The target is an HMA domain-containing protein from Bacillota.

Target sequence: MICVSCPIKQDFIIEQLEKYEGEDCQFKFVEKKGIKMKFSVNIEDKEKAIAAAKRIIKATEIGSVLYFQVTEE

Starting antibody Fv, numbered sequentially along each chain: VH: QVQLQHSGGGLEQPGGSLRISCAASGFDVEDSAMSWVRQAPGKGLQWVSTIIGDDGDTHYADSVRGRFTVSRDTSKNMVYLQMNSLRVEDTALYYCVKWEDDDDFWGQGTLVTVSS VL: DIQMTQSPATLSVSPGETVTLSCRASQSIFDFVAWYRHKAGQAPMILVSGASTRASGAPARFSGSGYGTEFTLTITSLQSEDFAVYYCLQNLNLAWTFGQGTKVEVK

Computed backbone of the complex, before any changes:
């Protein structure tokens, strides 16, 4: 599981990660608690999952200027 | 249910110090972005500071940076604003605010008066 | 700092009218705008987030629009509780800025 922490644009973040169709990993929204959004991932390498989540979000116009953090749960 | 209870306001002299507090219930402060927003008499709303995330990252408006410190005590579910080197222009009603996307919650505020 | 400039400063209107309030950012802030209603003696109430998303609990008569530097809040069929001060807020990055406010008062 990984966690994305962001106080705003939460539905946008969830949509971007869940719609991602790359071959490296897939994300599924599990729950949110305050600013924290938890995702399951289909790979065990959490460093790769964290890097992918950051890349996917930062590739968007909104995500490129957004304050957020990605951590393992 | 979400509740924010203010305490610690009052009168202070220029150059003095004061700590104001916000007790949270219905959510954990470490799971939120918690802010202080103030309104001086006859003026608009002004953001003051934010504490956010598990690491307690802090951010400040230029007008208070170096003089004010936002902090929290997660075991008591409290947010604090330590105000040092107070100035007359710091006189305001201070709100504690919980931010969460398009759903925020504001306390009723506590009055801080700085005068000689 | 990003400045948020609201206009008009004061608006005198009658109940039931439709009004439009304006907010201009000093640089592009995309849609990182929220609108608040602040009635005397109460905490501010969020009306709109993300420039155009009506906040949970905000009456349907409120709508927002804009992108980049120009933003508006429209209030249709103005009610007695709507005579208040309105603020826009930019929340791009964590150095947030309120506009100076627009006072909506009864004619």
């Amino acid at each position: 599981m990984i966690c994305v922490s962001c106080p705003i644009k939460q539905d946008f973040i969830i949509e971007q990660l869940e719609k991602y169709e790359g071959e490296d990993c897939q994300f599924k929204f599990v729950e949110k608690k305050g600013i924290k959004m938890k995702f399951s991932v289909n790979i065990e390498d959490k460093e790769k999952a964290i890097a992918a989540a950051k890349r996917i979000i930062k590739a968007t116009e909104i995500g490129s200027v957004l304050y957020f953090q990605v951590t393992e749960e | 249910q979400v509740q924010l209870q203010h305490s610690g306001g009052g009168l202070e002299q220029p150059g003095g110090s004061l700590r104001i507090s916000c007790a949270a219930s219905g959510f954990d402060v470490e799971d939120s972005a918690m802010s202080w927003v103030r309104q001086a008499p006859g003026k608009g709303l002004q953001w003051v500071s934010t504490i956010i995330g598990d690491d307690g990252d802090t951010h400040y408006a230029d007008s208070v940076r170096g003089r004010f410190t936002v902090s929290r005590d997660t075991s008591k579910n409290m947010v604090y604003l330590q105000m040092n080197s107070l100035r007359v222009e710091d006189t305001a009603l201070y709100y504690c605010v919980k931010w969460e996307d398009d759903d925020d919650f504001w306390g009723q505020g506590t009055l801080v008066t700085v005068s000689s | 700092d990003i400045q948020m400039t609201q206009s008009p400063a004061t608006l005198s209107v009658s109940p039931g009218e439709t009004v439009t309030l304006s907010c201009r950012a000093s640089q592009s802030i995309f849609d990182f705008v929220a609108w608040y209603r602040h009635k005397a003696g109460q905490a501010p109430m969020i009306l709109v987030s993300g420039a155009s998303t009506r906040a949970s609990g905000a009456p349907a008569r409120f709508s927002g629009s804009g992108y980049g530097t120009e933003f508006t809040l429209t209030i249709t069929s103005l009610q007695s509780e709507d005579f208040a001060v309105y603020y826009c807020l930019q929340n791009l990055n964590l150095a947030w800025t309120f506009g100076q406010g627009t006072k909506v008062e009864v004619k």

All structures and binding effects described here are computed predictions, not measurements.

Problem 1. VH G56 makes no lasting target contact, while VH D101 lies against target I8 and Q10 and hydrogen-bonds to the backbones of P7 and K9. What does VH G56S/D101G do?

Solution. Predicted affinity is about the same, so the starting design remains the reference, the best so far and the basis for the next round. VH G101 keeps only the backbone bond to target P7. VH D54 loses its salt bridge to target K36, and VH D102 comes near the like-charged target D11.

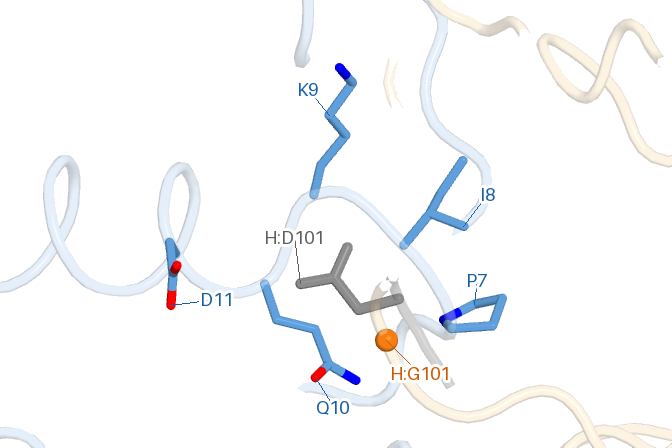
VH D101G with target P7, I8, K9, Q10 and D11, showing the old side chain in gray, the new in orange and the target in blue. These views use one predicted model apiece and draw its polar contacts as dashes; only those that persist from model to model count as bonds in the text.

Problem 2. What if VH D101, beside target P7 through Q10, is changed alone, as VH D101G?

Solution. The mutation is computed to be roughly neutral and is not kept. The bond to target P7 survives, as it needs only backbone atoms. The aspartate side chain apparently brings little net benefit.

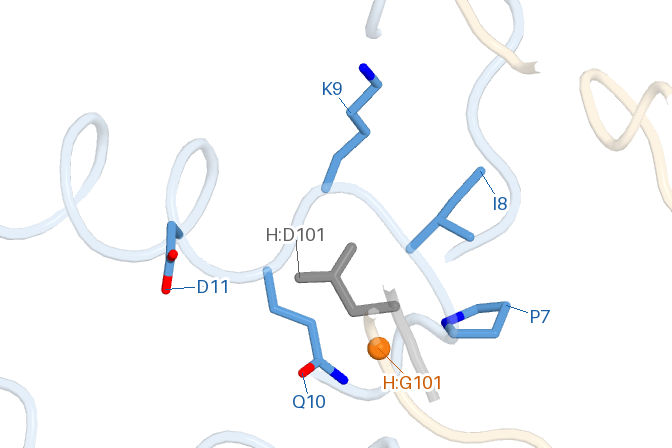
VH D101G with target P7, I8, K9, Q10 and D11.

Problem 3. VH D55 grazes target Q69, and VL L94 rests against target Y67. How does VH D55S with VL L94I fare?

Solution. Predicted binding hardly changes, and the reference stands. Serine still grazes target Q69, while isoleucine only brushes target Y67. Neither that charge nor leucine's exact shape seems essential.

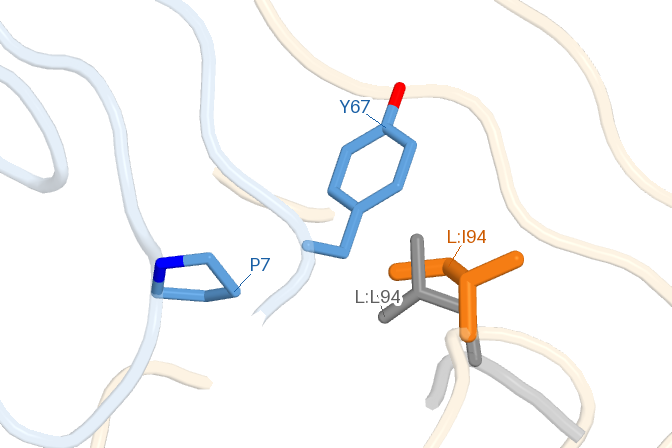
VL L94I with target P7 and Y67.

Problem 4. VH D31 lies against target K33, forms salt bridges with K33 and K36, and shares a backbone hydrogen bond with target I35. What follows from VH D31K?

Solution. Predicted affinity falls. Only the backbone bond remains, and VH D28 also loses its bridge to target K33. A positive side chain is probably repelled by the lysines that aspartate attracts.

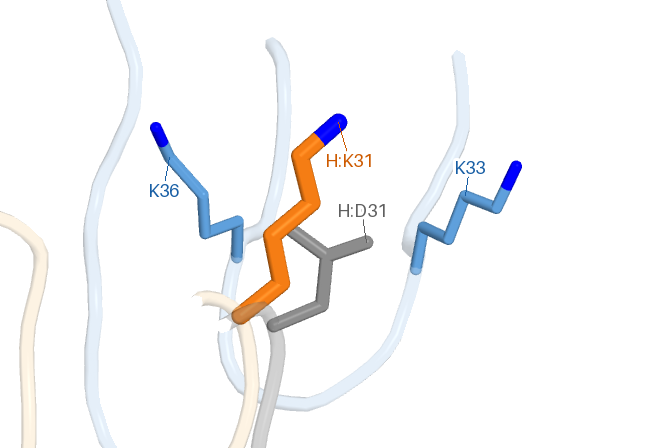
VH D31K with target K33 and K36.

Problem 5. VL L92 sits against target V65. What is the effect of VL L92W?

Solution. It is predicted to impair binding. Tryptophan still meets target V65 but finds no new partner, so its large, rigid ring may fit this spot less well.

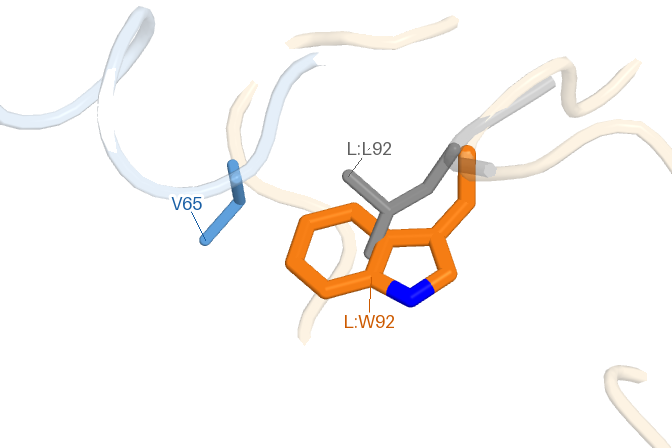
VL L92W with target V65.

Problem 6. VH S32 makes only glancing contact with target I35. What does VH S32A do?

Solution. Predicted binding is stronger, and this design becomes the reference. Alanine's contact is just as slight, so it does not explain the gain. Dropping a hydroxyl may suit the surroundings of the nonpolar target I35.

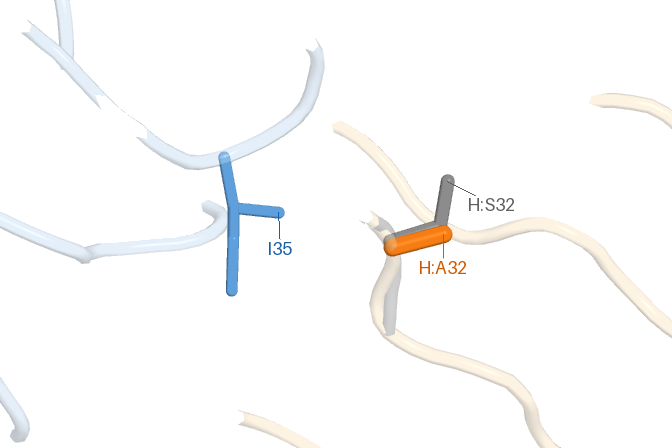
VH S32A with target I35.

Problem 7. VH E30 scarcely reaches target K36. How does VH E30A compare?

Solution. Predicted affinity holds about level, and the mutation is not retained. Alanine remains marginal, and VH D31 stops packing against target K36. This glutamate is probably too peripheral for its charge to matter much.

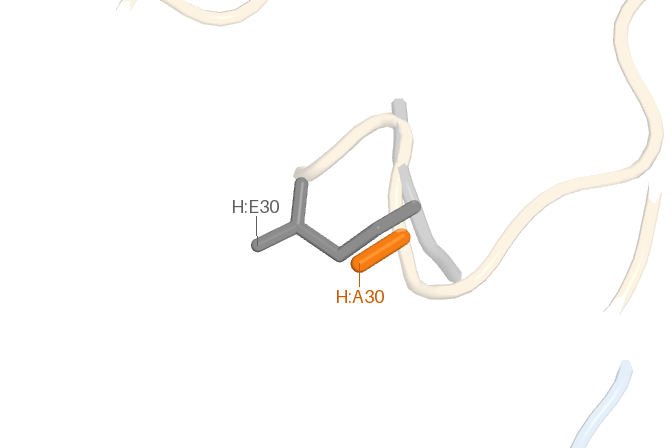
VH E30A, with no target residue close enough to draw.

Problem 8. In the reference, VH D101 contacts target I8 and bonds to the backbones of P7 and K9. What happens with VH D101Q?

Solution. The change is computed to be unfavorable. Glutamine trades those contacts for packing against target Q10 and bonds to the Q10 and D11 backbones, while VH E100 loses a salt bridge to target K32. The longer side chain seems to displace the loop.

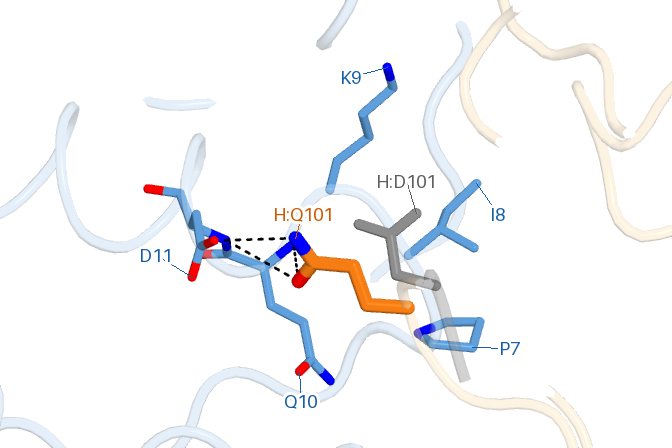
VH D101Q with target P7, I8, K9, Q10 and D11.

Problem 9. VL L92 touches target V65, whereas VL A95 has no regular target partner. What comes of VL L92M/A95P?

Solution. Predicted binding is weaker. Methionine holds target V65, and proline makes no lasting contact. VH D101 gains target Q10, but VL L94 loses target Y67 and VH E100 loses target K32. Proline may distort the loop, although this round cannot separate the mutations.

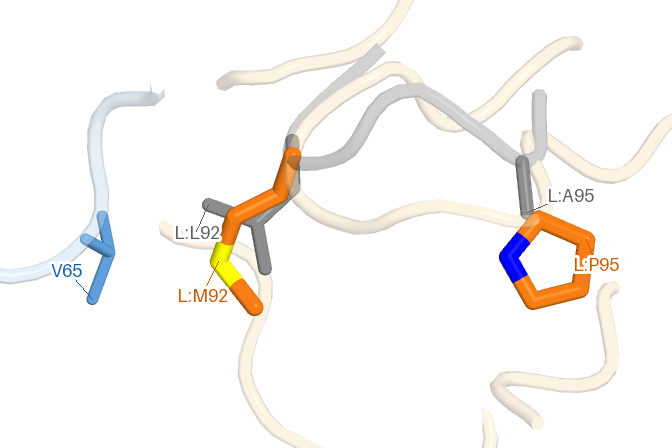
VL L92M/A95P with target V65.

Problem 10. VH D101 engages target P7, I8 and K9. How does VH D101F fare?

Solution. Predicted affinity falls. Phenylalanine retains only the backbone bond to target P7, and contacts elsewhere with target K32, K36 and E61 are lost. Since glycine is tolerated and glutamine is not, bulk is a likelier cause than lost charge.

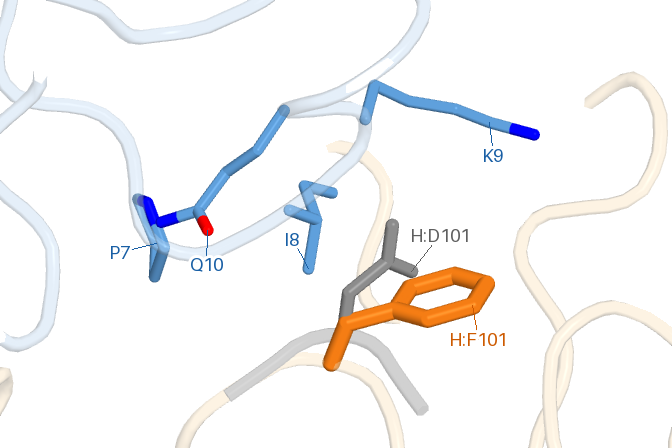
VH D101F with target P7, I8, K9 and Q10.

Problem 11. VH D104 has no consistent target contact, and VL D31 forms a salt bridge with target K9. What does VH D104G with VL D31N do?

Solution. The pair is predicted to improve binding and joins VH S32A in the reference. VL N31 makes a backbone hydrogen bond with target K9, VL N91 now meets target I8, and VL L94 and W96 meet target P7. This packing may outweigh the VH contacts lost with target K32, K36 and Y67, but neither mutation can be credited alone.

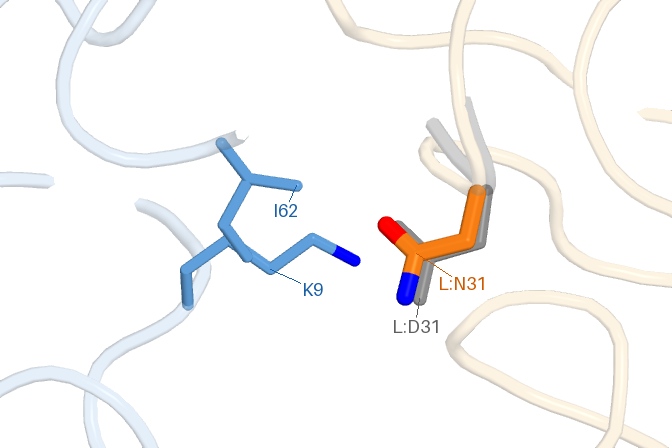
VL D31N with target K9 and I62.

Problem 12. VH D101 still engages target P7, I8 and K9, and VL F32 nestles among target I8, K9, I62, V65 and L66. What follows from VH D101Y with VL F32S?

Solution. Together they are computed to be unfavorable. Tyrosine shifts to target Q10 and D11, and serine offers only a hydrogen bond to target K9. VH I52 and W99 gain packing, while VL N31, Y67 and N91 lose contacts. Both crowding the VH loop and stripping the ring from a hydrophobic patch could contribute.

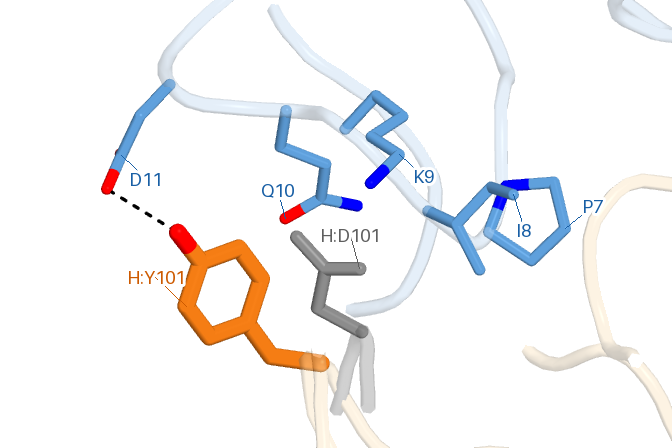
VH D101Y with target P7, I8, K9, Q10 and D11.

Problem 13. VH A32 brushes target I35, and VL N91 lies against target I8. What is the effect of VH A32L with VL N91R?

Solution. Predicted affinity falls sharply. No reliable bound arrangement emerges, so there are no contacts to interpret. Either larger residue might crowd the interface, and arginine would put a charge beside the nonpolar target I8.

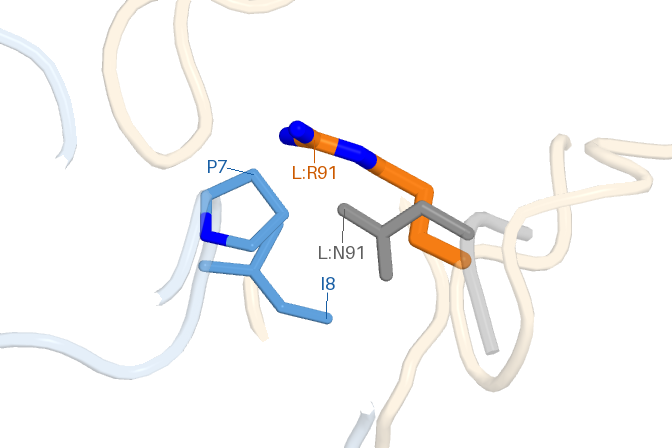
VL N91R with target P7 and I8.

Problem 14. VH G56 lacks a lasting target contact, and VL L92 rests on target V65. How does VH G56A with VL L92M compare?

Solution. Predicted affinity rises, and both mutations enter the reference. Alanine gains no partner and methionine keeps target V65, leaving the gain unexplained by contacts. VL L92M also appears in round 9, so its companion mutation or the changed background evidently matters.

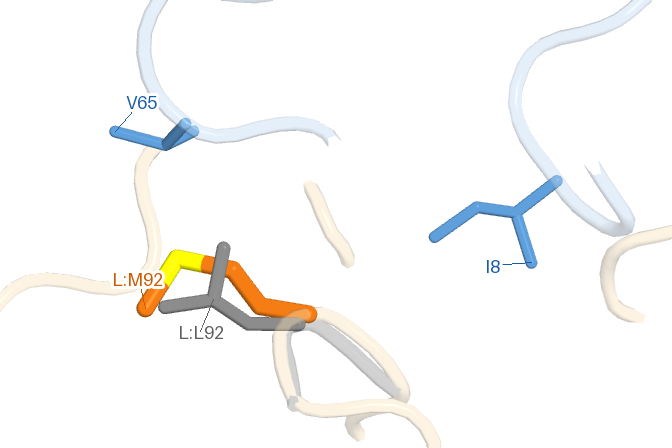
VL L92M with target I8 and V65.

Problem 15. VH D31 pairs with target K33 and K36 and bonds to the I35 backbone, while VL N91 touches target I8. What comes of VH D31S with VL N91D?

Solution. Predicted binding is much weaker. Serine keeps only the backbone bond, and VL D91 stays against target I8. The lost salt bridges probably hurt, as in round 4, and a charge on a hydrophobic surface may add to the cost.

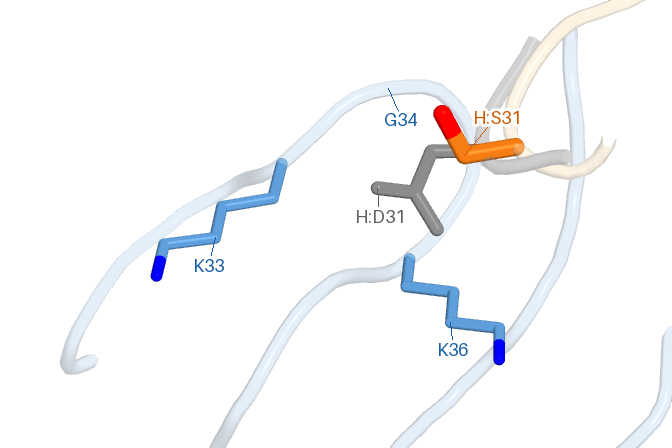
VH D31S with target K33, G34 and K36.

Problem 16. VL N31 hydrogen-bonds to target K9 through both backbone and side chain. What does VL N31W do?

Solution. It is predicted to impair binding. Tryptophan spreads over target K9, F12 and I62 but gives up the hydrogen bonds. The added packing apparently cannot replace a polar partner for the lysine.

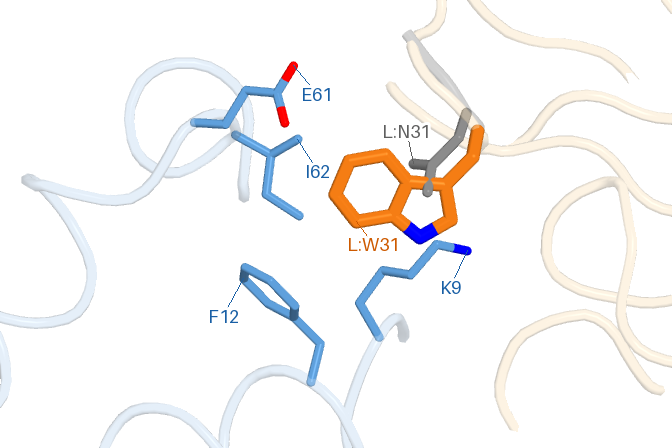
VL N31W with target K9, F12, E61 and I62.

Problem 17. VH G53 skims target I35, and VL L94 lies against target P7, I8 and Y67. What happens with VH G53I and VL L94D?

Solution. The combination is computed to be strongly unfavorable. Isoleucine reaches target S5 and Q69, but aspartate makes no lasting contact. VH I52 and D57 gain target Y67, while VH I52 and D101 lose their links to target P7, and VH D54 its bridge to target K36. Lost hydrophobic packing and a displaced VH loop are both plausible causes.

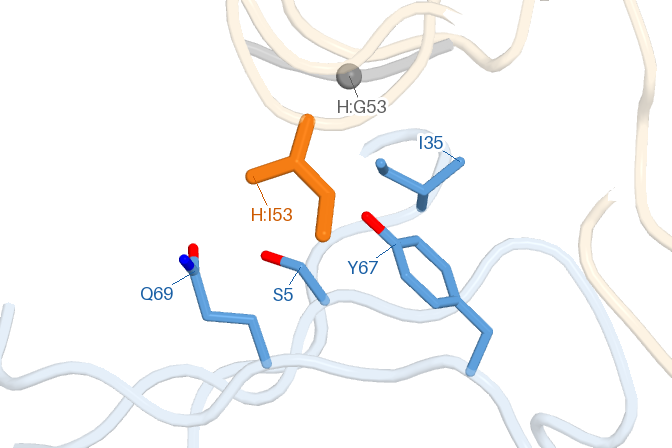
VH G53I with target S5, I35, Y67 and Q69.

The best design is the reference from round 14, carrying VH S32A/G56A/D104G and VL D31N/L92M. Its predicted binding is much stronger than that of the starting design, and its interface is modelled with moderate confidence.

Final design: VH: QVQLQHSGGGLEQPGGSLRISCAASGFDVEDAAMSWVRQAPGKGLQWVSTIIGDDADTHYADSVRGRFTVSRDTSKNMVYLQMNSLRVEDTALYYCVKWEDDDGFWGQGTLVTVSS VL: DIQMTQSPATLSVSPGETVTLSCRASQSIFNFVAWYRHKAGQAPMILVSGASTRASGAPARFSGSGYGTEFTLTITSLQSEDFAVYYCLQNMNLAWTFGQGTKVEVK

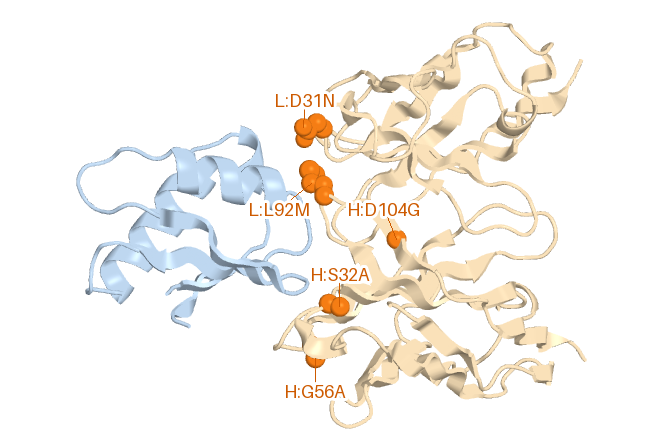
The final complex, with the target in pale blue, the binder in pale orange and side chains that differ from the start as orange spheres.

Against this target, the predictions favor acidic side chains facing target K33 and K36, led by VH D31 and flanked by VH D28 and D54. They also favor hydrophobic cover for target P7, I8, I62, V65, L66 and Y67, supplied by VL F30, F32, M92, L94 and W96. Target K9 appears to prefer a compact polar partner such as VL N31, and VH position 101 a small residue that preserves the backbone bond to target P7. Alanine is favored over serine at VH position 32.

The predictions argue against a positive charge at VH position 31, larger residues at VH position 101, and tryptophan at VL positions 31 and 92. Less certainly, because these were tried only in pairs, they disfavor charges at VL positions 91 and 94, bulk at VH positions 32 and 53, and loss of the VL F32 ring.